The starting design was a 90-residue minibinder that laid a sheet of β-strands across the helices of its target, a DinB-like domain-containing protein from Cytophagales. Every structure here is a model, and each effect on binding comes from computation, not experiment.

Target sequence: MKNSLIKQFDLTLDIRNNVLKSLEQEDILFKIPESFNNHILWNAGHLMATHQMLLYSFSGSKERLDADFIKKYAKGTIPEEGVNQNDLVYVKENLIASVNQAKQDYESGYFGAYKSLTTSFGTTLASVEDAVQYIVLHEAMHYGQIKMLEKLLI

Starting binder: QDGESYILKLKKDKEKMIIYVDLEGKKFILELDDDKVGVFVAQSDDAILVLVFNPKSNNLFVLFLKWGSNNIFEEDLDLEEEMEVKFKLN

Predicted structure:
């Protein structure tokens, strides 16, 4: 694996570790403040869903996380009403583990031929490597939203 | 040596509803909304800047990361009319 790609996975892990810390404040995770359309738990789940779609779905590879979970937190969804403790447990268990699994899957040649896409930012992803780089941006953006949600709710 | 030190300069213009952003001489504008959280993202070949502004509380969250660095910079600020943020990455 190239050094740049290793660092990109490591930056995603750094972000995921900080998100995991935010999930310790369980009393605010499912609250949606007036200025937002979602909550902290949805943003954390959305990181996981998007990561699976961009690395696995678009490479013609079987996702490592539950298909129903990925669908629930995919782009364009809104949070379910109320608290979902099972989803919270699932996110806590897989937030870090799913990135480490993706590193292993990249190294083992698990990812197939990449189906090119253009992101909402106008960036064209034509390979798994392009997706790994874009994911760092996506993770940072949603981490910023999580931090602001914390500020609004604490 | 002079490594990974950065200066982020911020200037709020309430009349125009914008924040002027200067990161190491690169200039950006963050457009504001009276009642909605504003999210701004800028990227280069090797770095990402994320700013998240809450107009109700006047709080700005700053996140900066760089591909070659082993850590990220993050800071919650009470935004002043003019301010400087100095930080370092390894």
């Amino acid at each position: 694996m190239k050094n740049s790609l290793i660092k990109q996975f490591d930056l995603t892990l750094d972000i995921r570790n900080n998100v995991l810390k935010s999930l310790e404040q369980e009393d605010i995770l499912f609250k949606i403040p007036e200025s937002f359309n979602n909550h902290i738990l949805w943003n954390a789940g959305h990181l996981m869903a998007t990561h699976q779609m961009l690395l696995y779905s678009f490479s013609g590879s079987k996702e490592r996380l539950d298909a129903d979970f990925i669908k629930k937190y995919a782009k364009g969804t809104i949070p379910e009403e109320g608290v979902n403790q099972n989803d919270l447990v699932y996110v806590k268990e897989n937030l870090i583990a799913s990135v480490n699994q993706a590193k292993q899957d990249y190294e083992s040649g698990y990812f197939g031929a990449y189906k090119s896409l253009t992101t909402s930012f106008g960036t064209t992803l034509a390979s798994v490597e392009d997706a790994v780089q874009y994911i760092v941006l996506h993770e940072a953006m949603h981490y910023g939203q999580i931090k602001m949600l914390e500020k609004l709710l604490i | 040596q002079d490594g990974e030190s950065y200066i982020l300069k911020l200037k709020k213009d309430k009349e125009k509803m914008i924040i002027y952003v200067d990161l190491e001489g690169k200039k950006f504008i963050l457009e504001l909304d009276d009642d909605k959280v504003g999210v701004f993202v800028a990227q280069s070949d090797d770095a990402i800047l994320v700013l998240v502004f809450n107009p109700k509380s006047n709080n700005l969250f700053v996140l900066f990361l760089k591909w070659g660095s082993n850590n990220i910079f993050e800071e919650d600020l009470d935004l002043e009319e003019e301010m400087e943020v100095k930080f370092k990455l390894n």

Strands 4 to 6 of the binder presented mostly nonpolar side chains to the target helix running from Gln133 to Leu152. Binder loops reached the target's Phe36, Gln8 and Leu11, and Glu74 on strand 7 was hydrogen-bonded to the target's Tyr143.

The first trial made the edit L65N on strand 6, where the binder's leucine grazed the target's Leu11, Ile15, Val136 and Ala140. Predicted affinity decreased relative to the starting design. No reliable pose emerged, perhaps because a polar amide was poorly suited to these nonpolar surroundings.

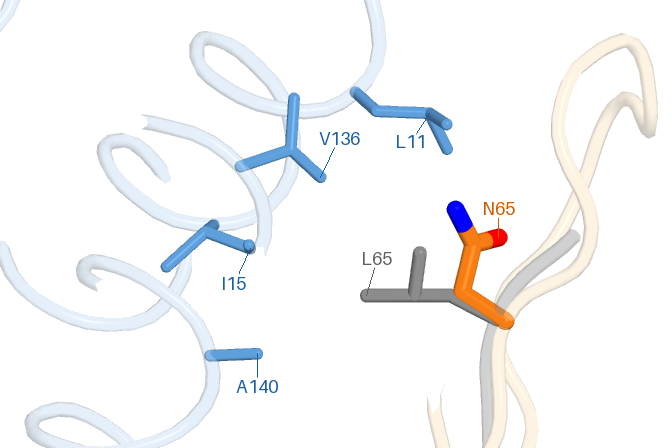
L65N overlaid on the earlier pose near Leu11, Ile15, Val136 and Ala140, with the old side chain gray, the new one orange and target residues blue. Dashes in these pictures mark polar contacts in a single prediction; the text follows the consensus of the predictions, so the two can differ.

The second trial combined D35N, L63K and E74D. The binder's Asp35 brushed the target's Ser35, Leu63 rested on Ala140 and Tyr143, and Glu74 bonded to that same tyrosine. Bearing these substitutions, the binder was predicted to bind less strongly. Its placement became uncertain. Burying a lysine or shortening the acidic side chain could each have been costly, but the edits were not separated.

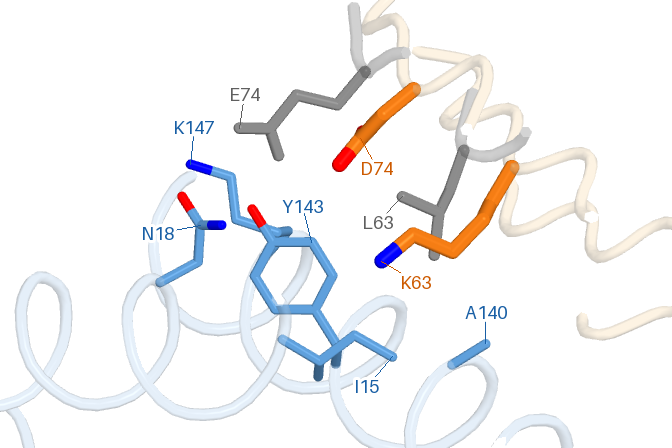
L63K and E74D beside the target's Ala140, Tyr143 and Lys147.

Next came N54L and E74R, replacing a strand 5 asparagine that touched the target's Met148 and the glutamate paired with Tyr143. The modelled association seemed to deteriorate, and no dependable arrangement was found. Arginine cannot accept a hydrogen bond as glutamate does, although the leucine may also have contributed.

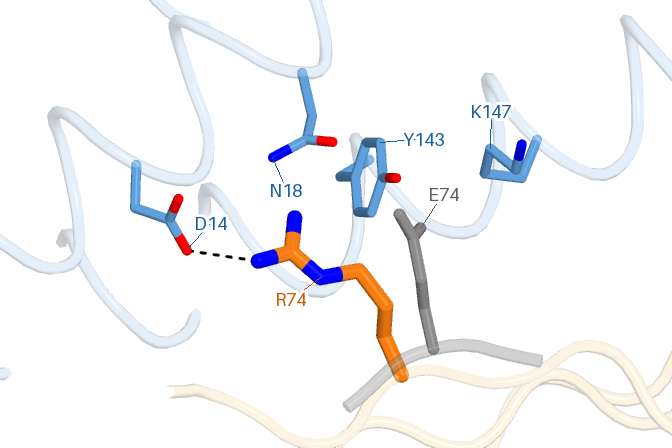
E74R among the target's Asp14, Asn18, Tyr143 and Lys147.

The fourth trial, V37P, changed a loop valine that lay against the target's Phe36. This sequence was computed to bind far more tightly and became the current lead. Pro37 settled on the target's Met148 and Leu152, binder Val39 gained Gly144 and Met148, and Asn54 moved from Met148 to Lys151, while Val41 and Val50 each gave up a contact. Proline restricts the backbone, so it plausibly held the loop against the nonpolar end of the helix.

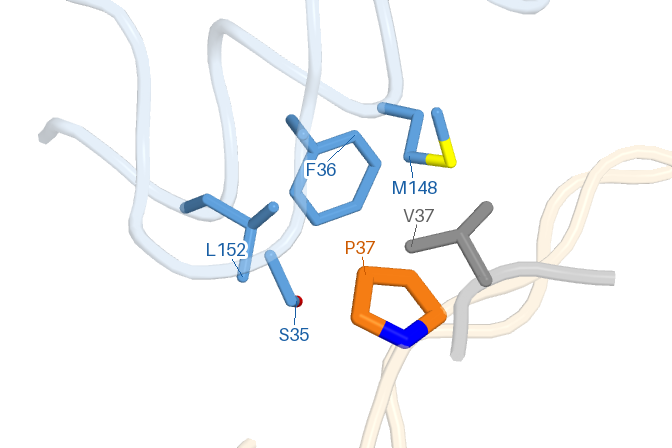
V37P with the target's Ser35, Phe36, Met148 and Leu152.

I72M and L89F followed. The binder's Ile72, on strand 7, leaned on the target's Asp14, whereas Leu89 had no lasting contact. The variant's predicted affinity was lower than that of the current lead. Met72 reached the target's Ile15 and Asn18, and Phe89 stayed clear. Meanwhile Pro37 lost Leu152, and Val39 lost Gly144 and Met148, losses that may have outweighed the contacts gained.

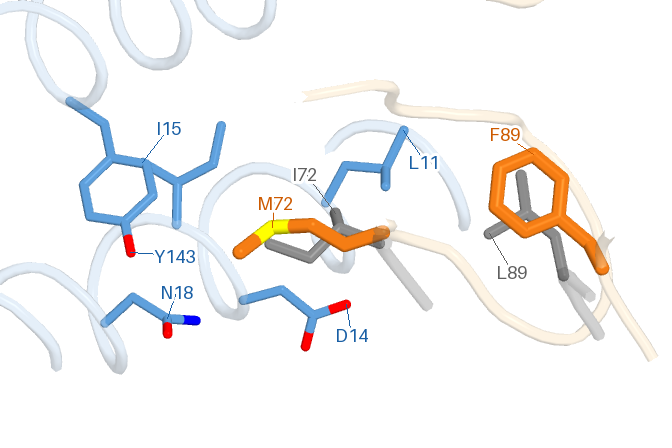
I72M and L89F, with the target's Asp14, Ile15 and Asn18.

The sixth trial joined V52R, N54D and N71K. The binder's Val52 covered the target's Gly144 and Met148, Asn54 met Lys151, and Asn71 skimmed Leu11 and Asp14. Predicted binding moved sharply downward. The binder adopted a different pose, in which Arg52 formed a salt bridge with the target's Asp14 and the other two new residues made no stable contact. A long, charged side chain probably could not occupy the valine's snug site, though three edits shared the result.

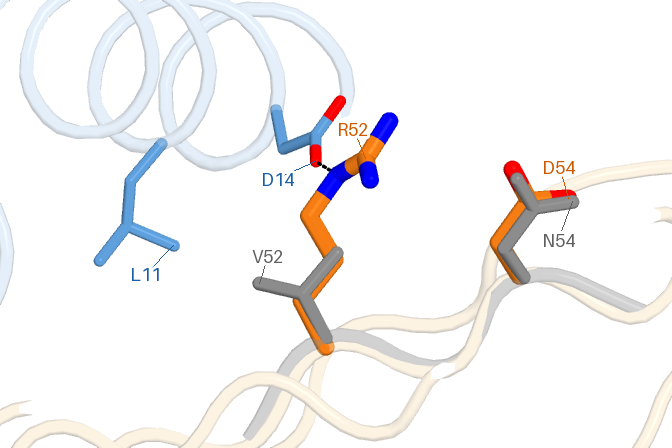
V52R and N54D near the target's Leu11 and Asp14, with the old binder superposed on the new pose.

N71K was then paired with N59H, which replaced a strand 6 asparagine hydrogen-bonded to the target's Lys151. Computed affinity decreased steeply. Neither new side chain engaged the target consistently, and the binder's Pro37 and Val39 again lost their contacts with Leu152, Gly144 and Met148. The missing hydrogen bond may have mattered, but so may Lys71, which was also present in the preceding trial.

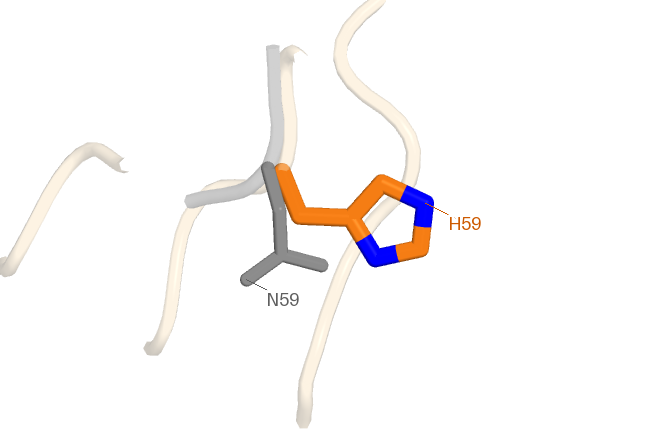
N59H, with the old binder superposed on the new pose and no target residue near enough to draw.

The eighth trial introduced L30V, Q43M and N54H. The binder's Leu30 made no regular contact, Gln43 on strand 4 lay on the target's Leu137, and Asn54 touched Lys151. With these substitutions, the binder was expected to bind more strongly, and all three were carried forward. Met43 kept the Leu137 contact with a less polar side chain, and Val30 remained uninvolved. His54 hydrogen-bonded to the backbone of the target's Met148 and nestled against Met148, Lys151 and Leu152, although binder Asn59 lost its hydrogen bond to Lys151. A ring offering both packing surface and a polar group seems suited to this helix end, but its share of the gain was not isolated.

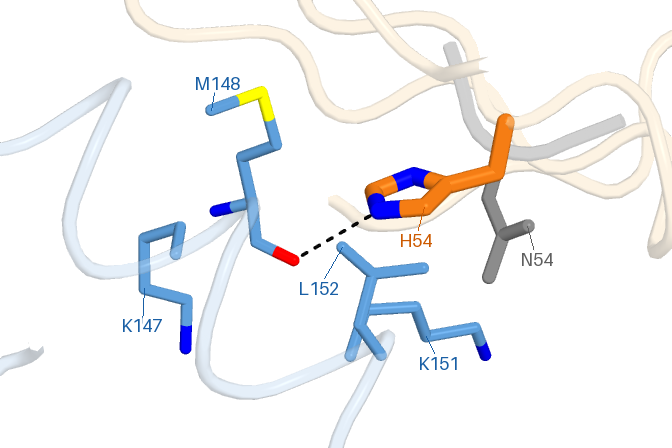
N54H against the target's Lys147, Met148, Lys151 and Leu152.

N70I altered a loop asparagine that was hydrogen-bonded to the target's Lys7. The predicted association seemed to deteriorate greatly, leaving no trustworthy pose. A bulky, β-branched residue may have strained the loop or crowded the neighboring target helix.

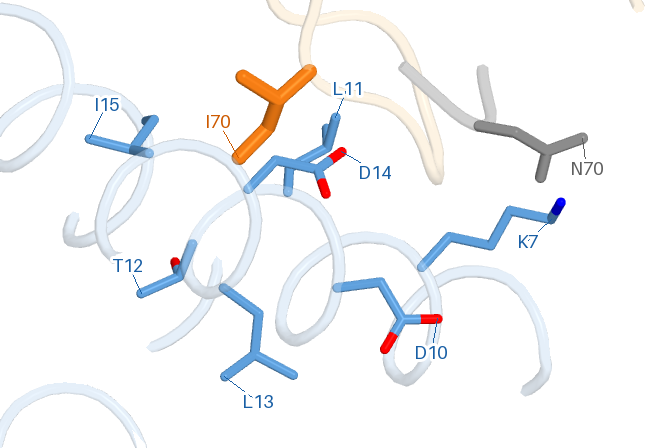
N70I overlaid on the earlier pose beside the target's Lys7, Asp10, Leu11 and Asp14.

The tenth trial combined P37A and L65F. The binder's proline then touched the target's Phe36, Met148 and Leu152, and its leucine touched Val136. The sequence bound far more loosely in the prediction and could not be placed with confidence. A more flexible loop, an oversized ring at position 65, or both could have been responsible.

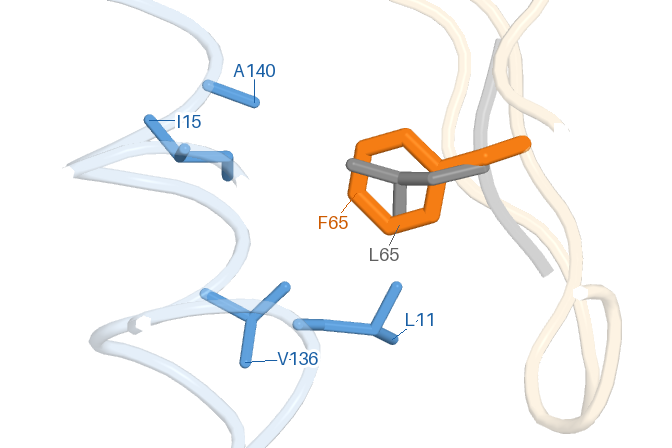
L65F among the target's Leu11, Ile15, Val136 and Ala140.

N59L was tried with E74R, exchanging the binder residues that met the target's Lys151 and Tyr143, respectively. This variant's computed affinity was much lower than the current lead's. As in the earlier trial containing Arg74, no convincing pose resulted, which cast suspicion on the arginine without clearing the leucine.

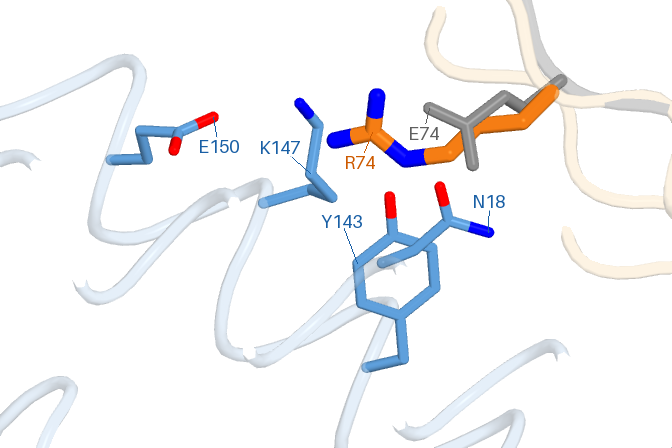
E74R overlaid on the earlier pose near the target's Asn18, Tyr143, Lys147 and Glu150.

The twelfth trial made A42L and N70G. The binder's Ala42, on strand 4, had no persistent contact, while Asn70 bonded to the target's Lys7. The direction of predicted binding was upward, and the pair entered the current lead. Leu42 made no steady contact either, and Gly70 only grazed the target's Lys7, Asp10 and Leu11. Elsewhere, binder Val39, Phe61 and Leu65 picked up Gly144, Tyr143 and Leu11, respectively, while Pro37 and Ile48 each shed a contact. The Lys7 hydrogen bond was evidently dispensable here. Glycine may have eased a turn that isoleucine hindered, though Leu42 could have acted through the fold.

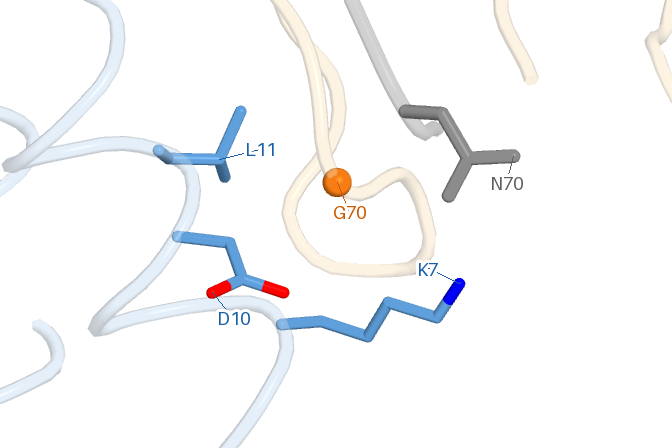
N70G beside the target's Lys7, Asp10 and Leu11.

V52M lengthened the strand 5 side chain that sat on the target's Gly144 and Met148. Modelled affinity decreased markedly, and the binder found no well-defined position. Having no side chain, Gly144 lets the sheet approach closely, and methionine, like arginine before it, was probably too long for the gap.

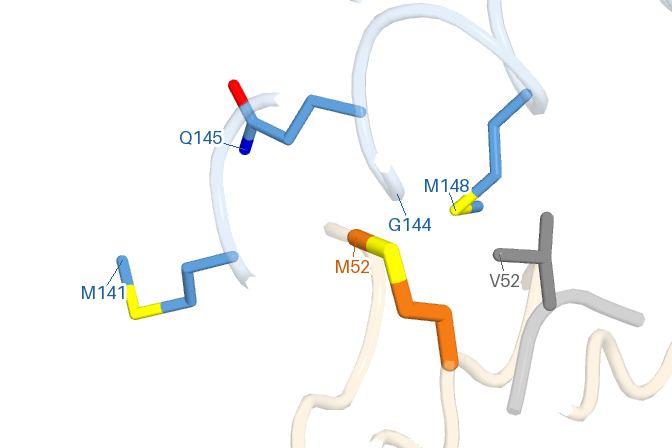
V52M facing the target's Met141, Gly144, Gln145 and Met148.

W67H replaced a loop tryptophan that packed against the target's Gln8 and Gln133 and hydrogen-bonded to the Gln133 backbone. The binder was predicted to bind with about the same strength, and the current lead kept its tryptophan. His67 touched the target's Gln133 and Val136 without that bond. Binder Ile48 regained Val136, and Asp76 formed a salt bridge with the target's Lys151, possibly compensating for the smaller ring.

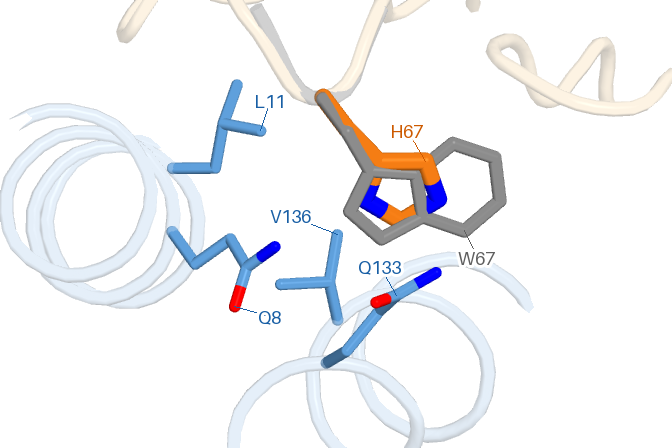
W67H with the target's Gln8, Leu11, Gln133 and Val136.

E74F exchanged the binder glutamate that both packed against and hydrogen-bonded to the target's Tyr143. The computed association seemed to deteriorate severely. Phe74 lay against the target's Asn18 and Tyr143 but could not supply the hydrogen bond. Binder Ile72 also lost its backbone bond to Asp14, and Leu63 left Ala140. Together with the aspartate and arginine variants, this suggested that the site called for an acceptor with glutamate's reach.

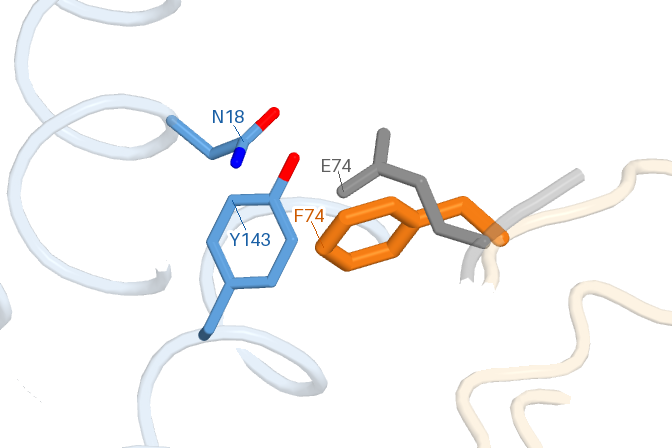
E74F beside the target's Asn18 and Tyr143.

The best design overall was that of the twelfth trial, carrying L30V, V37P, A42L, Q43M, N54H and N70G. It was predicted to bind far better than the starting design, with a confidently modelled interface.

Final binder: QDGESYILKLKKDKEKMIIYVDLEGKKFIVELDDDKPGVFVLMSDDAILVLVFHPKSNNLFVLFLKWGSGNIFEEDLDLEEEMEVKFKLN

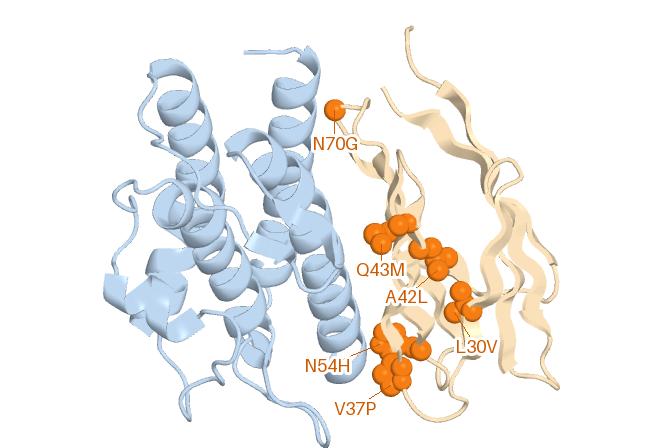
The final complex, with the target pale blue, the binder pale orange and side chains that differ from the start shown as orange spheres.

For this target, the predictions favor a close-fitting, largely nonpolar sheet over the helix from Val136 to Leu152, supplied by the binder's Val39, Val41, Met43, Ile48, Val50, Val52, Phe61, Leu63 and Leu65. The clearest preferences are for proline at binder position 37 against Met148 and Leu152, a compact valine at 52 over Gly144, and glutamate at 74 to bond with Tyr143. Histidine at 54 and glycine at 70 are also favored, though each arrived with other edits, while position 67 tolerates either tryptophan or histidine. The predictions argue against long side chains at 52, a polar residue at 65, isoleucine at 70, and trading the hydrogen bond at 74 for packing alone.